# Editing a minibinder against a Pseudomonas DUF7710 protein

The target is a DUF7710 domain-containing protein from Pseudomonas.

Target sequence: MKYIWVFNGEMARFPSALFISLEDAKDWVNHNKLTGILTKYPVNIGIYDWAIKNSLFRPTEDKHNSSSFIGSFTCASMDHLHFEDGEED

Starting binder sequence: MRRRTYRVTLRFPTEEEREAARRALIEYFERRYGVRARKAGPWKVLRAEEARLYVAPDPGNSLYIEYIEIER

A model of the two together, with the target as the first chain:
Amino acid sequence: MKYIWVFNGEMARFPSALFISLEDAKDWVNHNKLTGILTKYPVNIGIYDWAIKNSLFRPTEDKHNSSSFIGSFTCASMDHLHFEDGEED
Amino acid sequence: MRRRTYRVTLRFPTEEEREAARRALIEYFERRYGVRARKAGPWKVLRAEEARLYVAPDPGNSLYIEYIEIER
Repeated sequence: MKYIWVFNGEMARFPSALFISLEDAKDWVNHNKLTGILTKYPVNIGIYDWAIKNSLFRPTEDKHNSSSFIGSFTCASMDHLHFEDGEED
Repeated sequence: MRRRTYRVTLRFPTEEEREAARRALIEYFERRYGVRARKAGPWKVLRAEEARLYVAPDPGNSLYIEYIEIER
């Protein structure tokens, strides 16, 4: 399965970068002294579907199948790295 | 400077209880250290001189917590 690293800046509304290479992502974050989080996203699968496939989530209520729930689904269990001023925590 | 990281997942009977616990933990840390929570993706991030707290909701009415203790 293919993965991409997504950078979310602290207090930003949107992700600001996507990288195939973690090394390139870290270099970019370090070079620009960025504060935020790099999260490893699977490609071509929604996070809701990914979480179910990996037994991290099981729908048990009708609301769990709603469009708004699926479209806003996030999972902190995805691999991630926190950064402060370009340095990994 | 030395850092020690603790990672904990807490599970709650309901989404409402998970959210109440998340809010209470954030409020406690804000009061304890005089800082404000900031958002990064799904995370609430709290930074004090001596500690970091990262908190995010997780599936199954869970709360994922990363706490970093910072020593001189």

No binder here has been made or tested; all structures and binding effects are predictions.

## Arg38Tyr and Pro42Gln

In the starting binder, our first reference, Arg38 on strand 2 lies against target Glu10 and Met11, forming a salt bridge with the glutamate. Loop residue Pro42 grazes target Thr74. If we introduce Arg38Tyr and Pro42Gln, should we expect improvement?

No, expect no meaningful change, and the reference stays. Tyr38 keeps both neighbours without the salt bridge, while Gln42 hydrogen-bonds to target Thr74 and meets Ala76. Gains and losses may cancel.

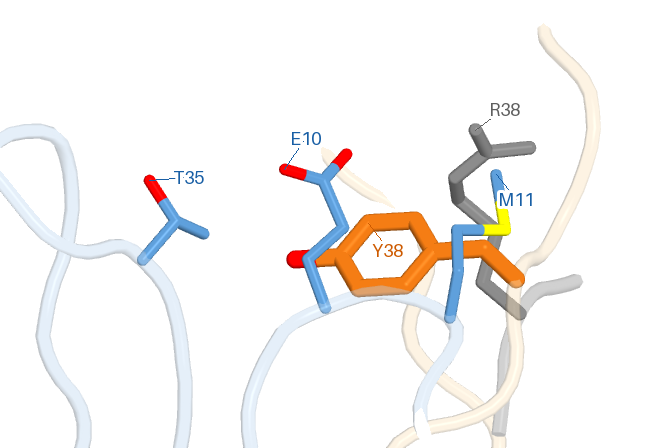
Arg38Tyr near target Glu10, Met11 and Thr35, with the old side chain gray, the new one orange and target residues blue. Each close-up shows one of several predicted models, with close polar atoms joined by dashes; the text follows the consensus of the predictions, so the two can differ.

## Asp58Arg

Binder Asp58, on strand 4, hydrogen-bonds to the backbone of target Ala76 and Ser77 and to the serine's side chain. Does the Asp58Arg variant hold the target more tightly?

Seemingly not; its predicted grip loosens. The binder finds no reliable placement on the target. A short carboxylate probably suits these hydrogen-bond donors in a way that long, positive arginine cannot.

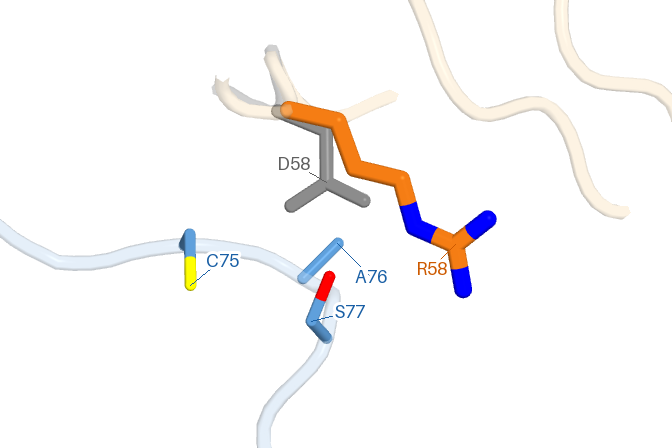
Asp58Arg beside target Cys75, Ala76 and Ser77.

## Trp43Gln and Arg47Phe

On binder strand 3, Trp43 rests against target Ile37, Ala76, His80 and His82, and Arg47 pairs with target Glu10 and Glu84. Do Trp43Gln and Arg47Phe together raise, lower or preserve binding?

They lower predicted binding, leaving the complex too uncertain to read contacts from. Losing the aromatic surface, the charge pairing or both could be responsible.

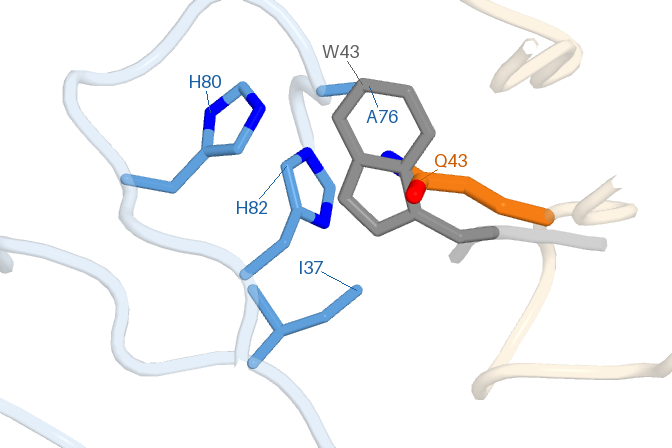
Trp43Gln among target Ile37, Ala76, His80 and His82.

## Pro42Asn and Trp43Phe

Binder Pro42 only skims target Thr74, while Trp43 covers the target patch of Ile37, Ala76, His80 and His82. In the model, do Pro42Asn and Trp43Phe tighten or loosen the complex?

They tighten the modelled complex, and this variant becomes the reference. Asn42 sits against target Thr74 and hydrogen-bonds to it, while Phe43 keeps the tryptophan's partners. A smaller ring apparently suffices, and the amide adds a bond that proline's side chain cannot make, but neither edit can be credited alone.

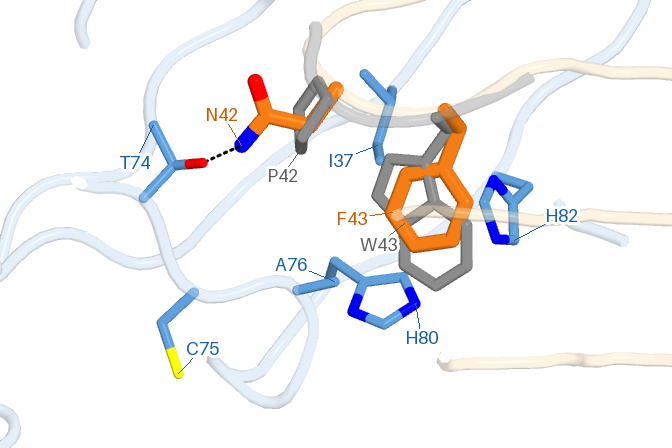
Trp43Phe and Pro42Asn with target Ile37, Thr74, Ala76, His80 and His82.

## Tyr54Phe

Binder Tyr54, on strand 4, leans on target His82 and hydrogen-bonds to Asp89. If we remove its hydroxyl with Tyr54Phe, should we expect improvement?

Yes, improvement is expected, and the edit joins the reference. Phe54 lies against both target residues. Binder Arg47 trades its salt bridge with target Glu10 for one with Asp89 and bonds to the backbone of target Phe83, while binder Ala40 meets target Gly36. Removing the hydroxyl may free the aspartate for a charged partner.

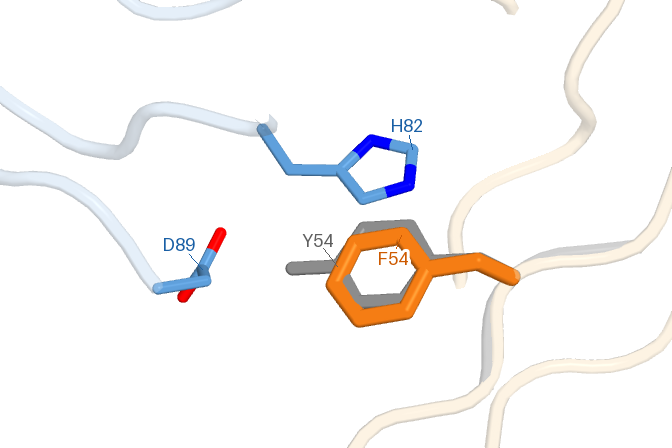
Tyr54Phe beside target His82 and Asp89.

## Pro57Leu

Binder Pro57, also on strand 4, hardly reaches target Ala76. Does the Pro57Leu variant hold on more tightly?

Seemingly not; its predicted grip stays similar, and we keep proline. Leucine makes equally faint contact, so its bulk probably has little to cover. Binder Ala40 and Phe43 lose touch with target Gly36 and Ala76, respectively, at no evident cost.

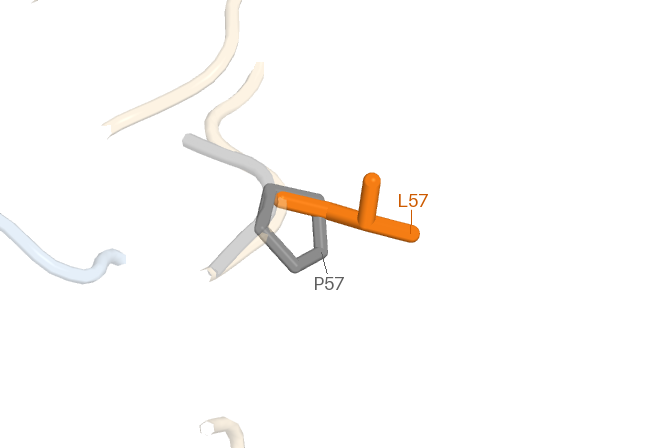
Pro57Leu, with no target residue near enough to draw.

## Lys39His and Asn42Ala

Binder Lys39, on strand 2, shares a backbone hydrogen bond with target Met11, and Asn42 bonds to target Thr74. Do Lys39His and Asn42Ala raise, lower or preserve binding?

They lower predicted binding sharply. His39 keeps the backbone bond and presses against Met11, Ala42 loses the bond to Thr74, and binder Phe54 parts from target Asp89. The missing amide, a shift caused by the new ring, or both may be to blame.

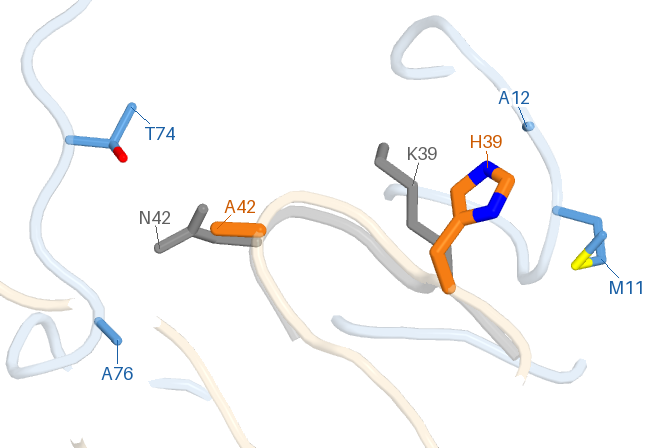
Lys39His and Asn42Ala with target Met11, Ala12, Thr74 and Ala76.

## Arg38Lys and Lys39His

Binder Arg38 covers target Glu10 and Met11, beside the backbone bond from Lys39 to that methionine. In the model, do Arg38Lys and Lys39His tighten or loosen the complex?

They loosen the modelled complex greatly. Lys38 reproduces arginine's contacts, including the salt bridge. His39 again leans on Met11, and binder Phe54 again leaves target Asp89. With Asn42 intact this time, suspicion falls on the histidine.

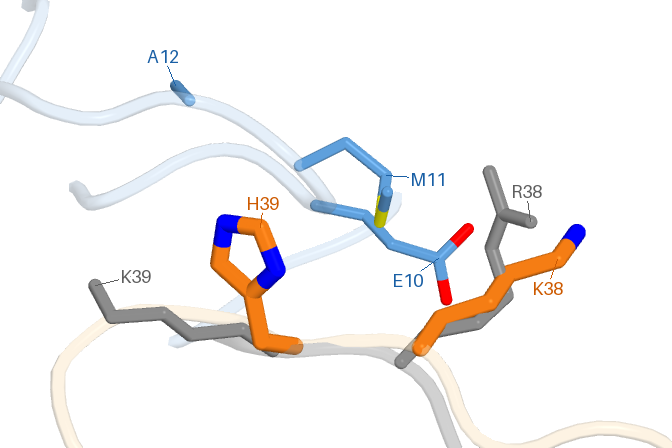
Lys39His and Arg38Lys beside target Glu10, Met11 and Ala12.

## Lys39His and Phe43Leu

Binder Lys39 holds target Met11 through the backbone, and Phe43 spans target Ile37, Ala76, His80 and His82. If we introduce Lys39His and Phe43Leu, should we expect improvement?

No, expect a steep decline. His39 adds contact with target Met11 and Ala12, but Leu43 merely brushes Ile37 and His82. Binder Phe54 and Ile68 both lose target Asp89. Either edit could be unseating the binder.

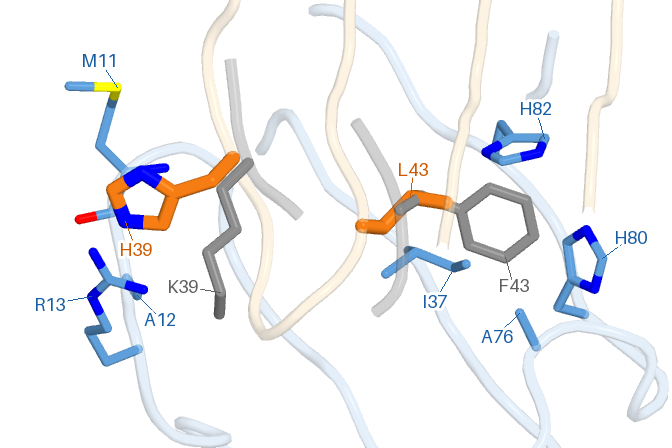
Lys39His and Phe43Leu with target Met11, Ala12, Ile37, Ala76, His80 and His82.

## Arg38Lys and Phe43Leu

Binder Arg38 pairs with target Glu10, while Phe43 occupies the patch around target His80 and His82. Does the variant with Arg38Lys and Phe43Leu hold on more tightly?

Seemingly not; its predicted grip is far looser. Lys38 stays against target Glu10 and Met11 without the salt bridge, and Leu43 retains only target Ile37. The lost ring is a plausible cause, though this pair cannot establish that.

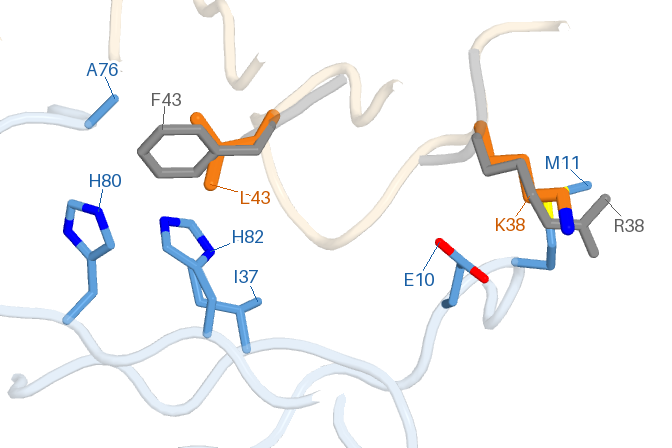
Phe43Leu and Arg38Lys with target Glu10, Met11, Ile37, Ala76, His80 and His82.

## Arg38Lys

Binder Arg38 lies along target Glu10 and Met11, matching the glutamate's charge. Does Arg38Lys alone raise, lower or preserve binding?

It preserves predicted binding, and the reference stays. Lysine, also long and positive, keeps the packing and the salt bridge. This points to Lys39His and Phe43Leu as the damaging partners in the earlier pairs.

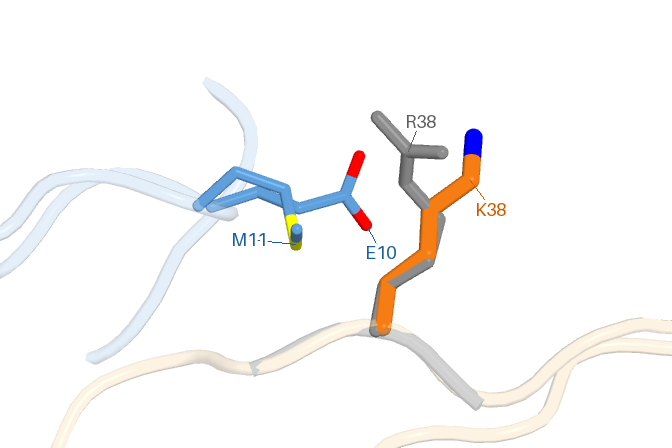
Arg38Lys beside target Glu10 and Met11.

## Phe43Leu

The ring of binder Phe43 touches target Ile37, Ala76, His80 and His82. In the model, does Phe43Leu alone tighten or loosen the complex?

It loosens the modelled complex greatly. Leucine reaches only Ile37, and binder Phe54 loses target Asp89. Hydrophobicity alone seems insufficient: the flat faces of phenylalanine and tryptophan reach the histidines, whereas branched leucine falls short.

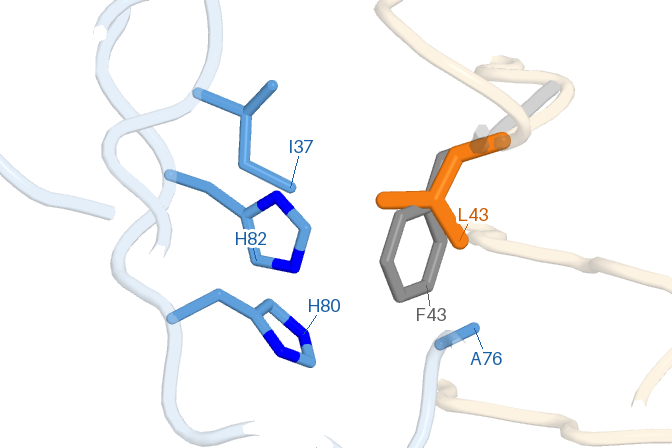
Phe43Leu among target Ile37, Ala76, His80 and His82.

## Thr9Val and Lys39His

Binder Thr9, on strand 1, has no lasting target contact, while Lys39 makes its backbone bond with target Met11. If we introduce Thr9Val and Lys39His, should we expect improvement?

No, expect a large decline. Val9 just grazes target Ser77, and His39 spreads over target Met11, Ala12 and Arg13. Meanwhile binder Phe43 loses target His82, and Phe54 loses target Asp89. The histidine may gain its local contacts by drawing the binder away from more valuable ones.

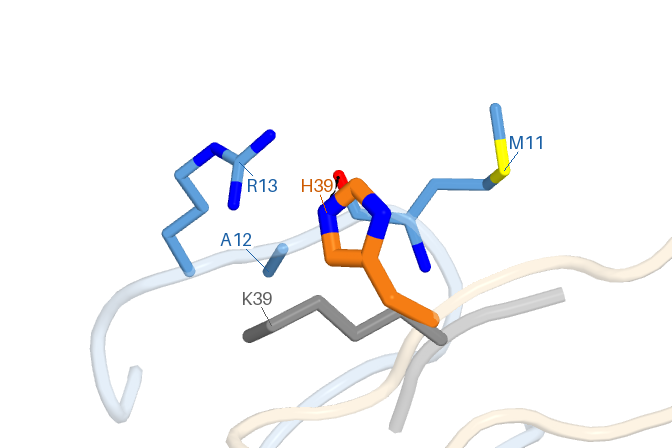
Lys39His beside target Met11, Ala12 and Arg13.

## Lys39Thr

The bond from binder Lys39 to target Met11 uses only backbone atoms. Does the Lys39Thr variant hold on more tightly?

Seemingly not; its predicted grip stays similar, so lysine remains. Thr39 keeps the bond, and binder Ala40 gains contact with target Ile37. The positive charge appears dispensable, suggesting that histidine's trouble comes from its ring.

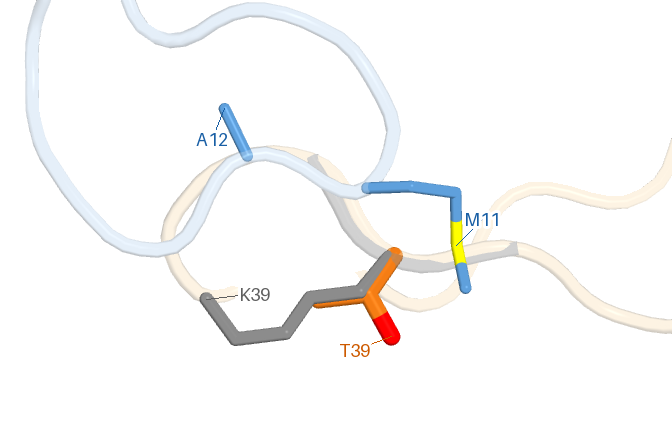
Lys39Thr beside target Met11 and Ala12.

## Glu15Gln and Arg38Val

In the reference, Glu15 on helix 1 scarcely meets target Lys63, while Arg38 has its salt bridge with target Glu10. Do Glu15Gln and Arg38Val raise, lower or preserve binding?

They lower predicted binding. Gln15 remains marginal, and Val38 touches target Glu10 and Met11 without pairing charges. The Tyr38 variant lacks that bridge too without declining, so valine's short reach may matter, although Glu15Gln cannot be excluded.

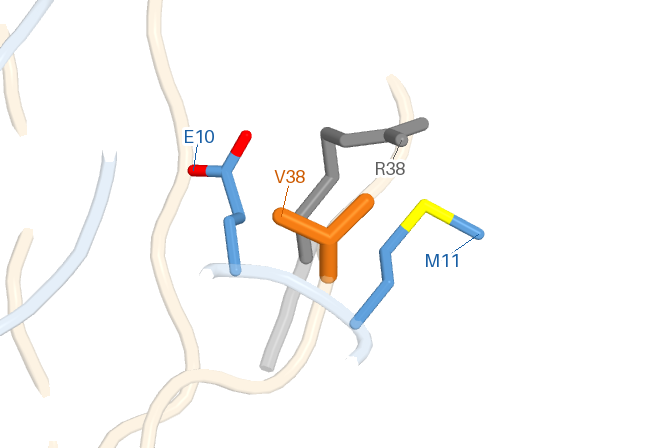
Arg38Val beside target Glu10 and Met11.

## Arg38Lys and Ala56Gly

Binder Arg38 engages target Glu10 and Met11, and Ala56, on strand 4, lightly brushes target Ala76. In the model, do Arg38Lys and Ala56Gly tighten or loosen the complex?

They tighten the modelled complex, and both enter the reference. Contacts at the edited positions are unchanged, but binder Pro57 gains a backbone hydrogen bond with target Ala76. Binder Asn42 now packs against that alanine while Asp58 no longer does, and binder Tyr64 reaches target Ser77. Since Arg38Lys alone is neutral, glycine probably makes the difference, perhaps by letting the strand settle closer.

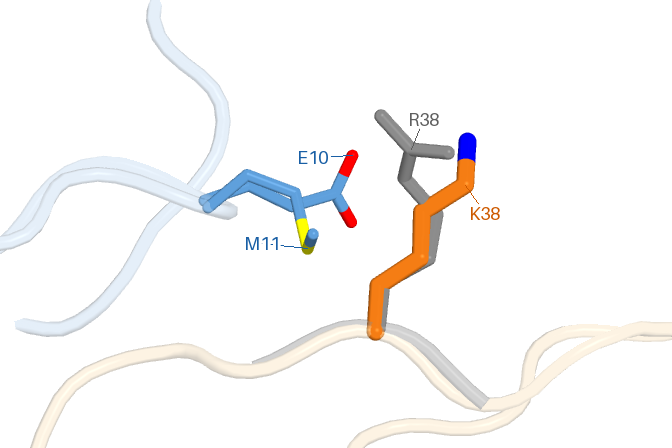
Arg38Lys with target Glu10 and Met11.

## Pro59Ile

Binder Pro59, on strand 4, nestles against target Phe57, Phe73 and Cys75. If we introduce Pro59Ile, should we expect improvement?

No, expect a decline. Ile59 keeps those neighbours and adds target Leu56, and binder Asn42 bonds to the backbone of target Cys75, but binder Arg52 loses its salt bridge with target Asp89. The local contacts do not explain the decline; proline's rigidity may matter.

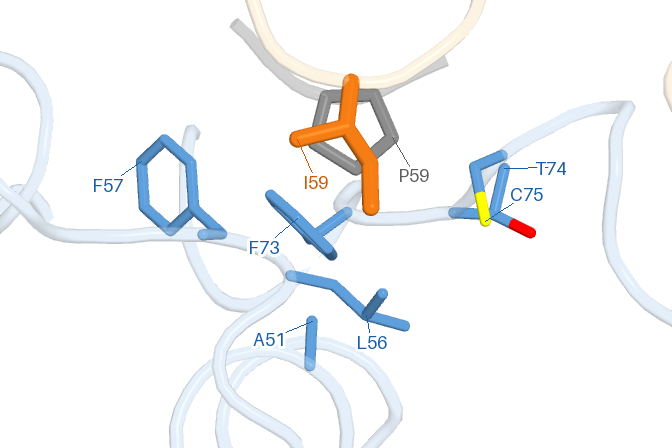
Pro59Ile among target Leu56, Phe57, Phe73 and Cys75.

## What the target wants from a binder

The best design carries Arg38Lys, Pro42Asn, Trp43Phe, Tyr54Phe and Ala56Gly. It is predicted to bind far better than the start, with a confidently modelled interface.

Final binder sequence: MRRRTYRVTLRFPTEEEREAARRALIEYFERRYGVRAKKAGNFKVLRAEEARLFVGPDPGNSLYIEYIEIER

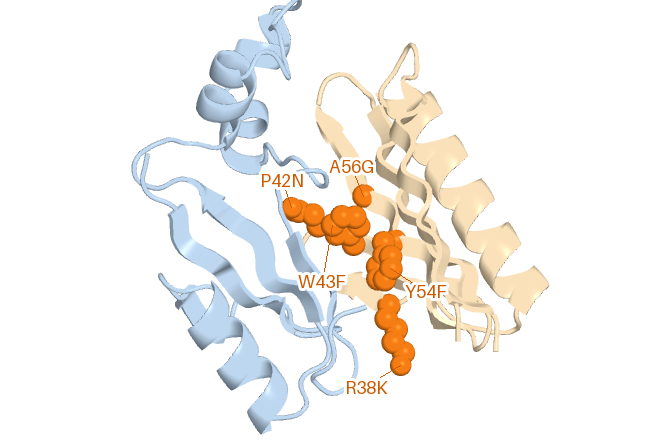
The whole final complex, with the target pale blue, the binder pale orange and side chains that differ from the start as orange spheres.

The predictions favor an aromatic ring at binder position 43, spanning target Ile37, Ala76, His80 and His82, and phenylalanine over tyrosine at 54. Around these, binder Arg3, Arg47 and Arg52 meet the target's acidic Glu84 or Asp89, and binder Glu66 hydrogen-bonds to the histidines, though none of these charged positions is varied alone.

Along the target loop from Phe73 to Ser77, the predictions favor a short hydrogen-bond acceptor, aspartate, at binder position 58 and proline at 59. Asparagine at 42 and glycine at 56 also appear helpful, each as part of a paired edit. Beside target Glu10 and Met11, arginine and lysine serve equally at binder position 38, while 39 contributes through its backbone and accepts lysine or threonine.

They disfavor leucine at 43, arginine at 58, isoleucine at 59 and, in every pairing tried, histidine at 39. Extra local contact is no guarantee of improvement: every steep predicted decline comes with binder Phe54 parting from target Asp89, so an edit is best judged across the whole interface.